# Fitting a minibinder to a B30.2/SPRY domain

The surface covered by this binder is a stretch of β-strands, rich in hydrophobic side chains and bordered by loops carrying charged residues. It belongs to a B30.2/SPRY domain-containing protein from ray-finned fish (Actinopterygii).

Target sequence: NMSVLMCFPATAERENRKKAELQSVQQFAVDVTLDTDTAHPALILSDDGEQVRCSDVRKKLPDSPKRFNSCVNVLGKQSFSSGRFYFEVQVKGKTAWTVGVAKKSIDRKGNITLSPEDGFWTVWLRNGDEYMANDHHPVRLFLNQHPRKVGVFVDYEEGLVSFYDVEAADHLYNLHLAVVTLQKH

Starting binder, 69 residues: ELKVFLEVPNKGSPKLMLQGILDQIFKEDTEENKKIKEEILKDFEKFMKENPELFKKYTPDTAPLTVKR

This is the structural model for those sequences.
Amino acid sequence: NMSVLMCFPATAERENRKKAELQSVQQFAVDVTLDTDTAHPALILSDDGEQVRCSDVRKKLPDSPKRFNSCVNVLGKQSFSSGRFYFEVQVKGKTAWTVGVAKKSIDRKGNITLSPEDGFWTVWLRNGDEYMANDHHPVRLFLNQHPRKVGVFVDYEEGLVSFYDVEAADHLYNLHLAVVTLQKH
Amino acid sequence: ELKVFLEVPNKGSPKLMLQGILDQIFKEDTEENKKIKEEILKDFEKFMKENPELFKKYTPDTAPLTVKR
């Protein structure tokens, strides 16, 4: 076993550690359904609330304080106020998307800046290959491959929102809920 | 309290982009504003049909996002 013994143990250990981290956060998986009452009028949700796509037709819907009216956004029905939770989003085939979490209290109308200061913690893709995290300043992400499924993990006690490429078991980025921590004063 | 948040852009739909811009400009939901927006969108659709080469690069991005546990 002397011919290749020095090359594989470190690589295998790194891969095992990545998979263990992903499996650990996946234990906190929660059910998510998308809230049609918040969905921008151009969005079409599946009957089970698990899929959303953008059509080229804007529905004529009654005005509502809950509904996004400019940016093509939607929220999940479930709210989380403590602890740890995890969900995944299949993004395969799209050339643009934004995935993450937002405060329930965020502004639904007009142009929305997707920053932690405004209550958003997100990673996004534009133009098929531009991956960014919406930190205090947008940060370009240079990924080894195009994610097909993005995992999102929130740990309230640590104040973290973590993003993963699920199929590669790669950690993509961490964002901080520091504003929530300061509110306790 | 946090909620799942998704943005689902469709860059291949210039009509949808224009409709969003018009809604920002004509914020009040009056019958006059509705008629103005409808006329602008109708004229834009005609323009797109008469000038298809200008819009070839805007292929609709209609693939879904799917949320899983």

The binder's first strand (residues 2–7) paired with the target backbone on both sides, and its second (65–68) did likewise nearby. Two helices between them made lighter contact. No binder here was made or tested, and all structures and outcomes are computed predictions. Mutations always refer to the binder, and each variant was built on the current lead, initially the starting design.

## 1. Variant L2M, V4T, L6M, L65E

The binder with these four strand mutations was predicted to bind less avidly than the current lead. M2 lost contact with target L177, and M6 lost side-chain contact with target V74 and V99. T4 placed a hydroxyl near hydrophobic target V32 and F87. E65 kept its backbone pairing but left target V89, V91 and W97, plausibly because a carboxylate suits that greasy patch poorly.

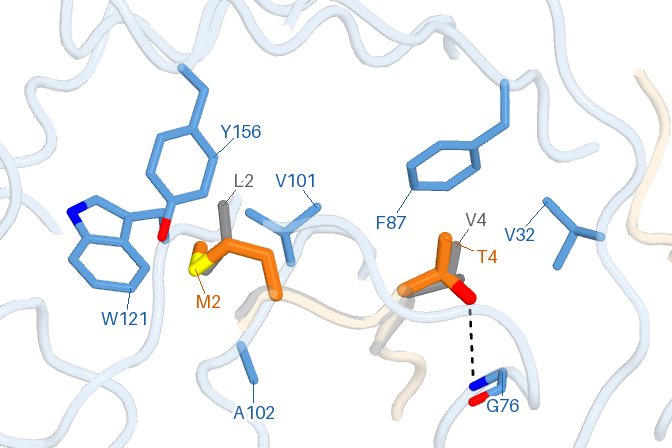
L2M and V4T near target V32, F87, W121 and Y156, with old side chains gray, new ones orange and target residues blue. Here and below, any dashes link polar atoms that lie close in one sampled model; the text follows the consensus of the predictions, so the two can differ.

## 2. Variant P9I, Q19Y, E39K, L65M

Carrying these mutations, the modelled complex appeared about as stable as the current lead, which was retained. Loop residue I9 reached beyond target A96 to W97 and R126. M65 stayed against target V89 and W97 but lost V91. Y19 touched target R58 as glutamine had, and position 39 made no steady contact. The added contacts brought no net gain.

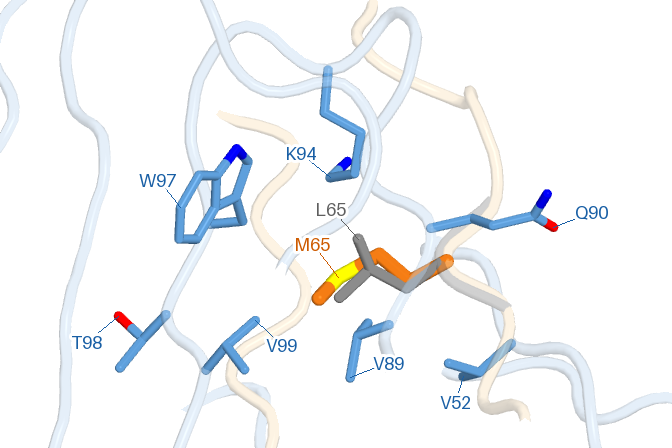
L65M among target V52, V89, K94 and W97.

## 3. Variant Q19Y

Q19Y alone left the binder's predicted hold about as it was, and the lead did not change. Both side chains at this first-helix position rested against target R58. An aromatic ring can stack on arginine, but here it offered no evident advantage.

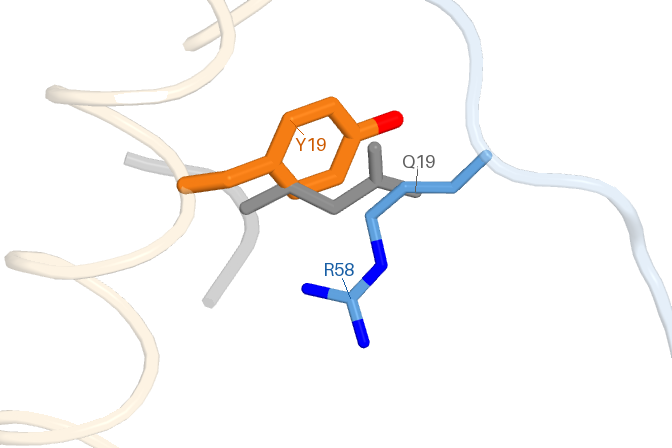
Q19Y beside target R58.

## 4. Variant K11P, Q24K, A63S, L65M

This set was computed to be roughly neutral for binding and was not adopted. In the loop after the first strand, K11 had only grazed target R126 and N127, whereas P11 settled against target A96. S63 kept the backbone hydrogen bond to target K94, and K24 made no steady contact. M65 preserved all of leucine's partners, suggesting that either hydrophobic side chain fitted.

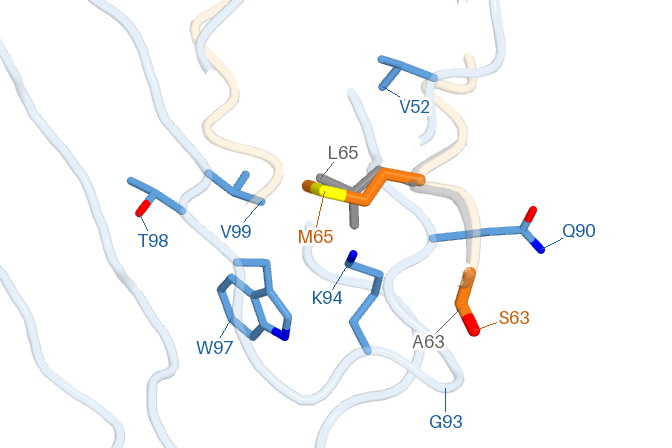
L65M and A63S near target V52, G93, K94 and W97.

## 5. Variant L6F, Q19A, D61L, P64N

Relative to the current lead, this variant was predicted to bind worse. It could not be placed reliably on the target, so only the old contacts offer clues. L6 had sat among target L34, V74, V89 and V99, where phenylalanine may have been too bulky. Leucine at 61 could not reproduce aspartate's salt bridge to target K94. Q19 had touched target R58, while P64 had been peripheral.

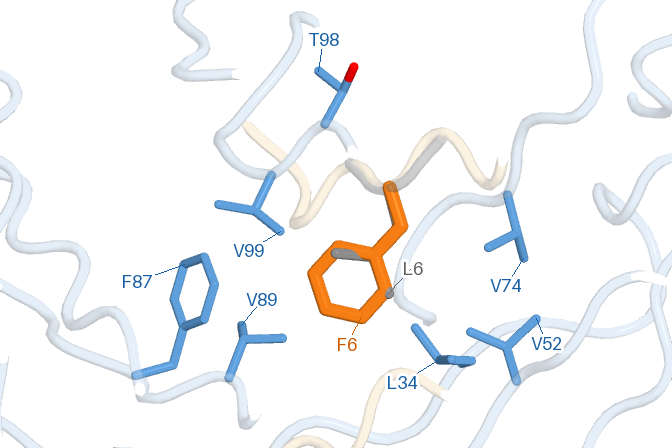
L6F among target L34, V74, V89 and V99.

## 6. Variant K11P, L16F, Q19Y, L65M

The binder with these mutations was expected to bind more avidly, and it became the current lead. On the first helix, L16 had touched target A42, whereas F16 lay against target C54 and V72, a nonpolar spot suited to a ring. P11 again met target A96, Y19 met R58, and M65 met V89 and W97. Those three mutations had appeared in neutral variants, so L16F was the likeliest contributor, although it was not tried alone.

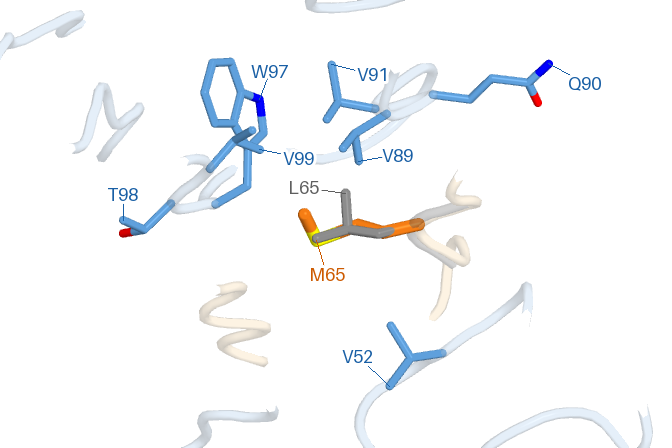
L65M near target V52, V89, V91 and W97.

## 7. Variant L2M, F5H, D61N, V67K

With these mutations, the modelled complex appeared far less stable than the current lead. H5 hydrogen-bonded to target N73 but lost F68, T98 and T122, and it put a polar ring in a largely hydrophobic site. N61 gave up the salt bridge to target K94 and the hydrogen bonds to T95 and A96. K67 abandoned target V32 and L34 and lost its backbone pairing with E50. M2 again missed target L177. Any of these could have mattered.

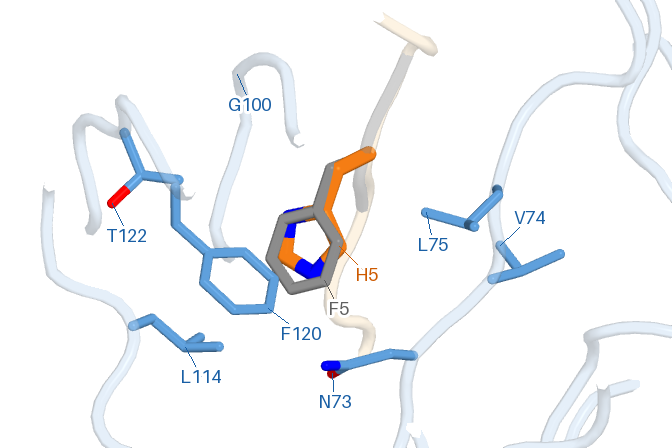
F5H near target N73, L75, L114 and F120.

## 8. Variant L2S, E7P, V8A, M65Q

These mutations left the predicted hold far looser than the current lead's, with no dependable bound arrangement to inspect. Serine and alanine shortened side chains that had met target W121 and Y156 (position 2) and target L43 and V52 (position 8). Proline lacks the backbone NH used in strand pairing, which probably disturbed position 7's link to target T98. Q65 brought a polar amide to the site beside target W97.

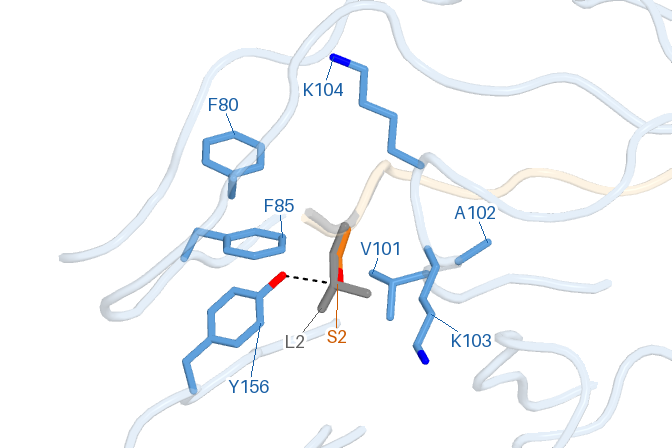
L2S near target F80, V101, K103 and Y156.

## 9. Variant F5L, F26Y, E28D, K57G

The computed verdict on this set was stabilizing for binding, and it became the current lead. Only position 5 steadily touched the target. Leucine kept the backbone pairing with target G100 and contact with N73, L75, V101, A102 and F120, while giving up F68, T98, L114 and T122. Perhaps the smaller hydrophobe fitted more comfortably, or the three loop mutations helped the binder's fold. The contacts alone did not explain the gain.

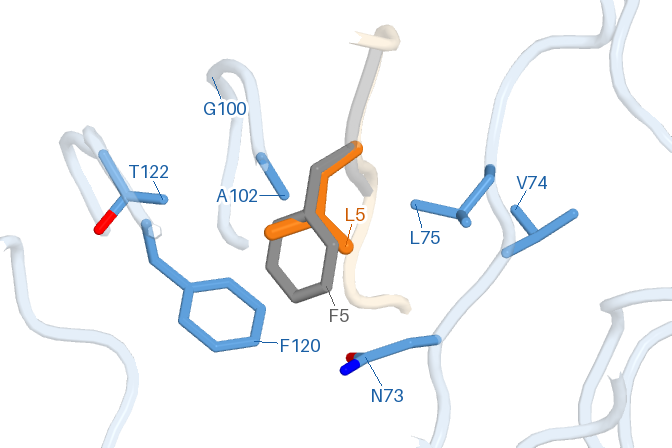
F5L near target N73, L75, G100 and F120.

## 10. Variant L41I

Relative to the current lead, L41I was predicted to bind better, and it was carried forward. Neither side chain at this second-helix position steadily touched the target, but binder K15 gained a salt bridge to target D56. The β-branched isoleucine may have shifted how the helices sat together, an indirect effect that remains an inference.

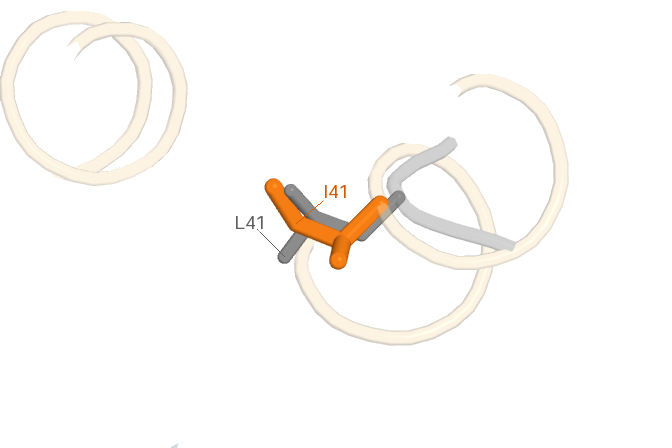
L41I, with no target residue close enough to be drawn.

## 11. Variant L5F, F16L, Y19Q, M65L

The binder with these four reversions was expected to bind far less avidly than the current lead. F5 recovered its broad contacts, and L65 regained target V91, while Q19 still touched target R58. However, L16 left target C54 and V72 for A42 and D56, and the salt bridge from binder K15 to target D56 disappeared. Touching more residues along the strands did not compensate.

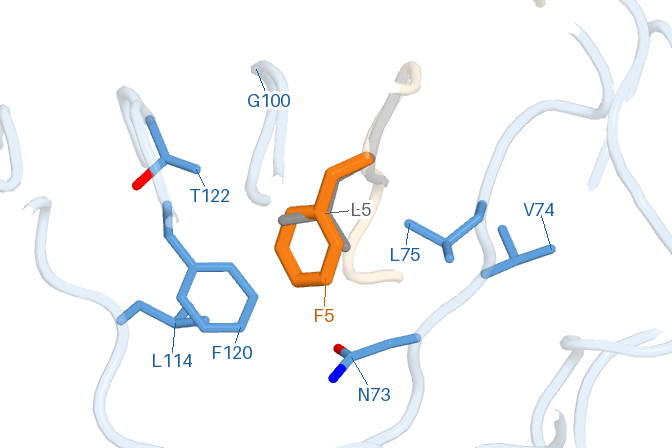
L5F near target N73, L75, L114 and F120.

## 12. Variant A63L

Carrying A63L, the modelled complex appeared about as stable as the current lead, which stayed in place. Like alanine, leucine touched target G93 and hydrogen-bonded through its backbone to K94. Binder M65 picked up target V91, but the larger loop side chain itself found no new partner.

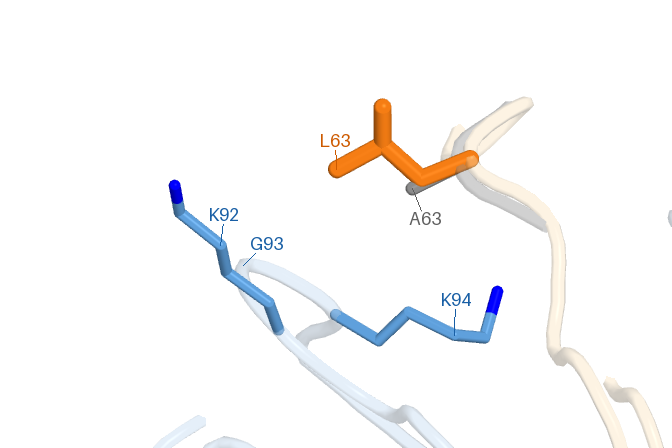
A63L beside target K92, G93 and K94.

## 13. Variant L5F, E7K, Y19L, K68P

This combination left the predicted hold far looser than the current lead's. K7 kept the backbone pairing with target T98 but lost glutamate's side-chain hydrogen bond to it and the salt bridge to target R126, which lysine would tend to repel. P68 broke the second strand's pairing with target E88. F5 again spread to target L114 and T122, and L19 still touched target R58.

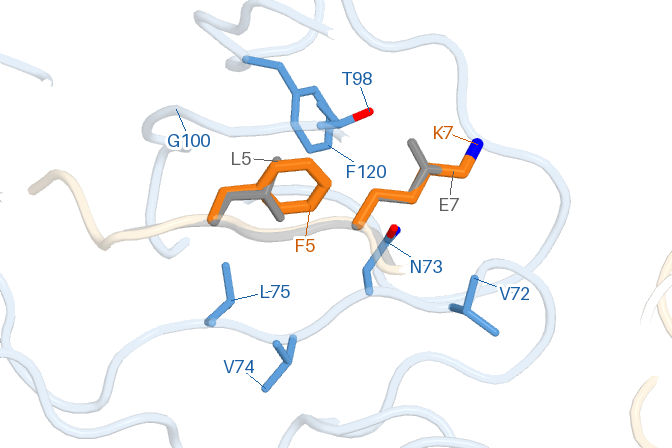
L5F and E7K near target N73, L75, T98 and F120.

## 14. Variant V4I, E7M, G20P, M65H

These mutations were computed to be strongly destabilizing for binding. I4 retained target V32 and F87. M7 reached target L114 but lost the side-chain bonds to T98 and R126. P20 made no steady contact and may have distorted the first helix. H65 actually gained contacts, including a hydrogen bond to the backbone of target Q90, though burying its polar ring may have been costly.

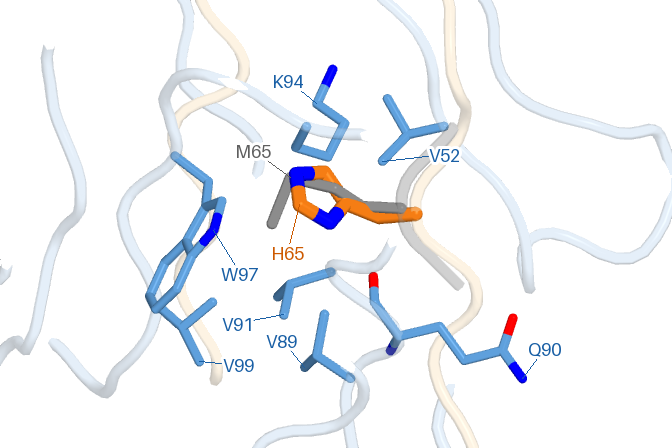
M65H among target V52, V89, Q90 and W97.

## 15. Variant E1R, K3A, E7R, V8K

Relative to the current lead, this variant was predicted to bind far worse. R1 traded the salt bridge with target K104 for hydrogen bonds to S79 and S81. A3 lost lysine's hydrogen bonds to target G76, K77 and S79, and R7 lost the salt bridge to target R126. K8 left hydrophobic target L43 and V52 and approached the like charge of K94. Backbone pairing survived, implicating side-chain chemistry.

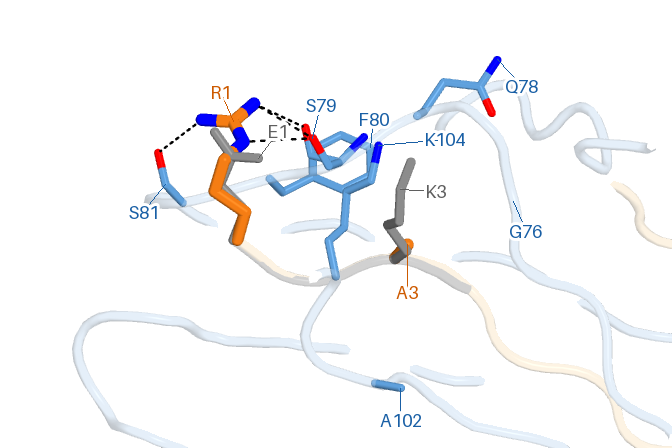
E1R and K3A near target G76, S79, S81 and K104.

## 16. Variant L5F, F16L, T30S, A63S

The binder with these mutations was expected to bind less avidly than the current lead. S30 made no steady contact, and S63 kept its backbone bond to target K94. As in variant 11, F5 broadened its contacts, L16 left target C54 and V72, and binder K15 lost its salt bridge. This supported L5 and F16 as a pair without separating their effects.

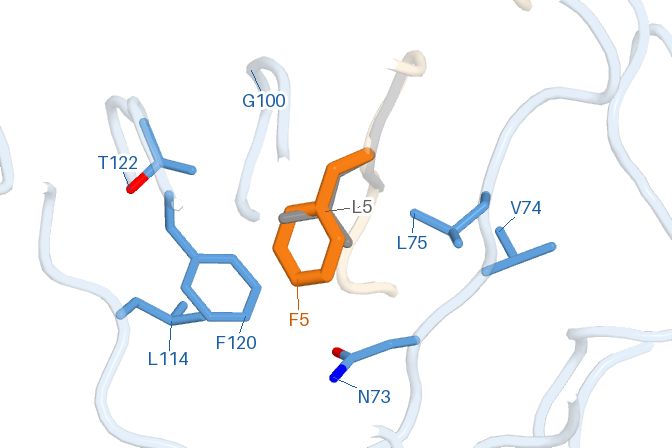
L5F beside target L75, G100, F120 and T122.

## 17. Variant L2Y, L6K, E7L, D29S

Carrying this set, the modelled complex appeared far less stable than the current lead. Y2 kept target W121 and Y156 but lost V101 and A102. K6 withdrew from target L34, V89 and V99, probably because its charge was hard to bury. Binder residues 6, 7 and 8 all lost their backbone pairing, and L7 only brushed the surface. S29 also dropped a hydrogen bond to target N69.

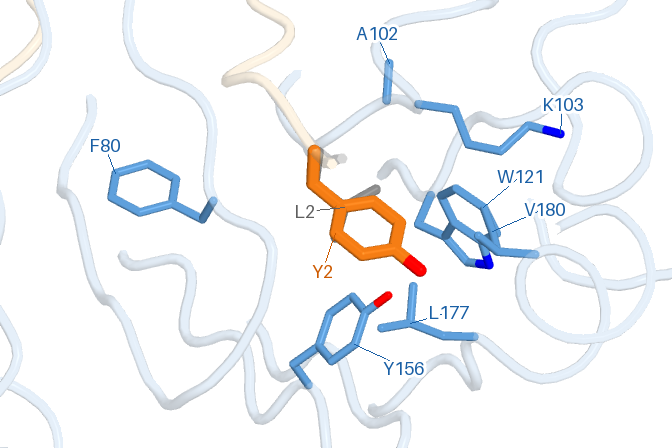
L2Y near target F80, W121, Y156 and L177.

## 18. Variant P9A, G20Y, E31L, R69Q

These mutations left the predicted hold looser than the current lead's. A9 largely lost proline's contact with target A96, and the uncharged Q69 lost the terminal salt bridge to target D31. Y20, like glycine, only skimmed target R58. L31 removed a like-charge approach to target D63, but any relief was apparently outweighed.

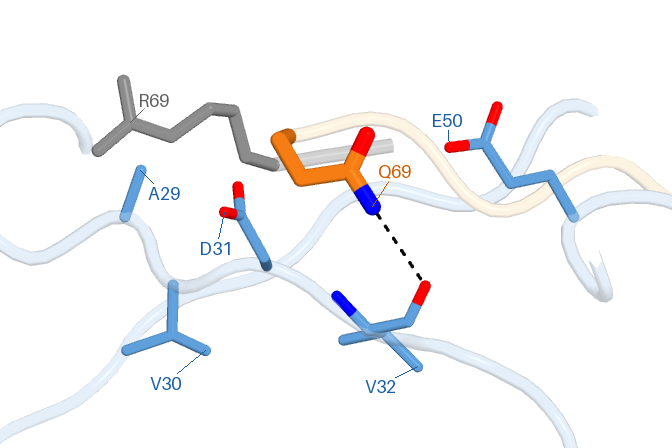
R69Q near target A29, V30 and D31.

## The final design

The best design was variant 10, predicted to bind far better than the start, with a confidently modelled interface. It carried F5L, K11P, L16F, Q19Y, F26Y, E28D, L41I, K57G and L65M.

Final sequence: ELKVLLEVPNPGSPKFMLYGILDQIYKDDTEENKKIKEEIIKDFEKFMKENPELFKGYTPDTAPMTVKR

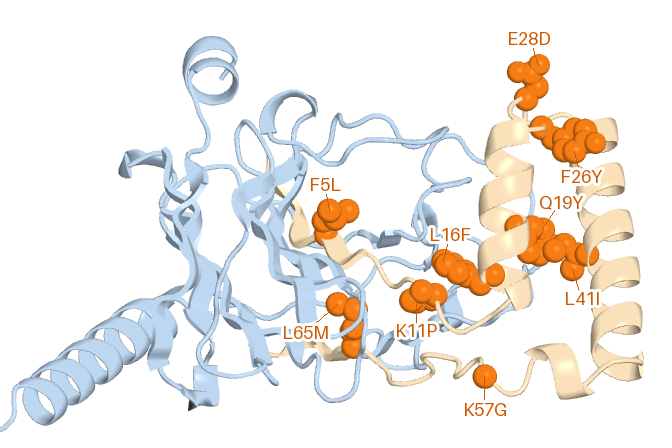
The whole final complex, with the target pale blue, the binder pale orange and side chains that differ from the start as orange spheres.

## What this target wants

The predictions favor two fully paired binder strands with aliphatic side chains facing the target's hydrophobic sites. These are L2 against target W121 and Y156, V4 against F87, L5 against L75 and F120, L6 against V89 and V99, and V67 against V32 and L34. Just past the first strand, V8 covers target L43 and V52. Position 65, beside target W97, accepts leucine or methionine. On the first helix, phenylalanine is favored at 16, against target C54 and V72.

Around this core, the predictions favor complementary charges: binder E1, E7, K15, D61 and R69 opposite target K104, R126, D56, K94 and D31, respectively. Binder K3 supplies hydrogen bonds. Isoleucine at 41 appears to help indirectly, while positions 19 and 63 tolerated single substitutions.

The predictions disfavor prolines within the strands, polar or charged side chains in the hydrophobic sites, and replacing E7, which always accompanied a large predicted loss. Most mutations came in groups, so these are patterns rather than isolated effects, and extra contacts alone were no guarantee of better predicted binding.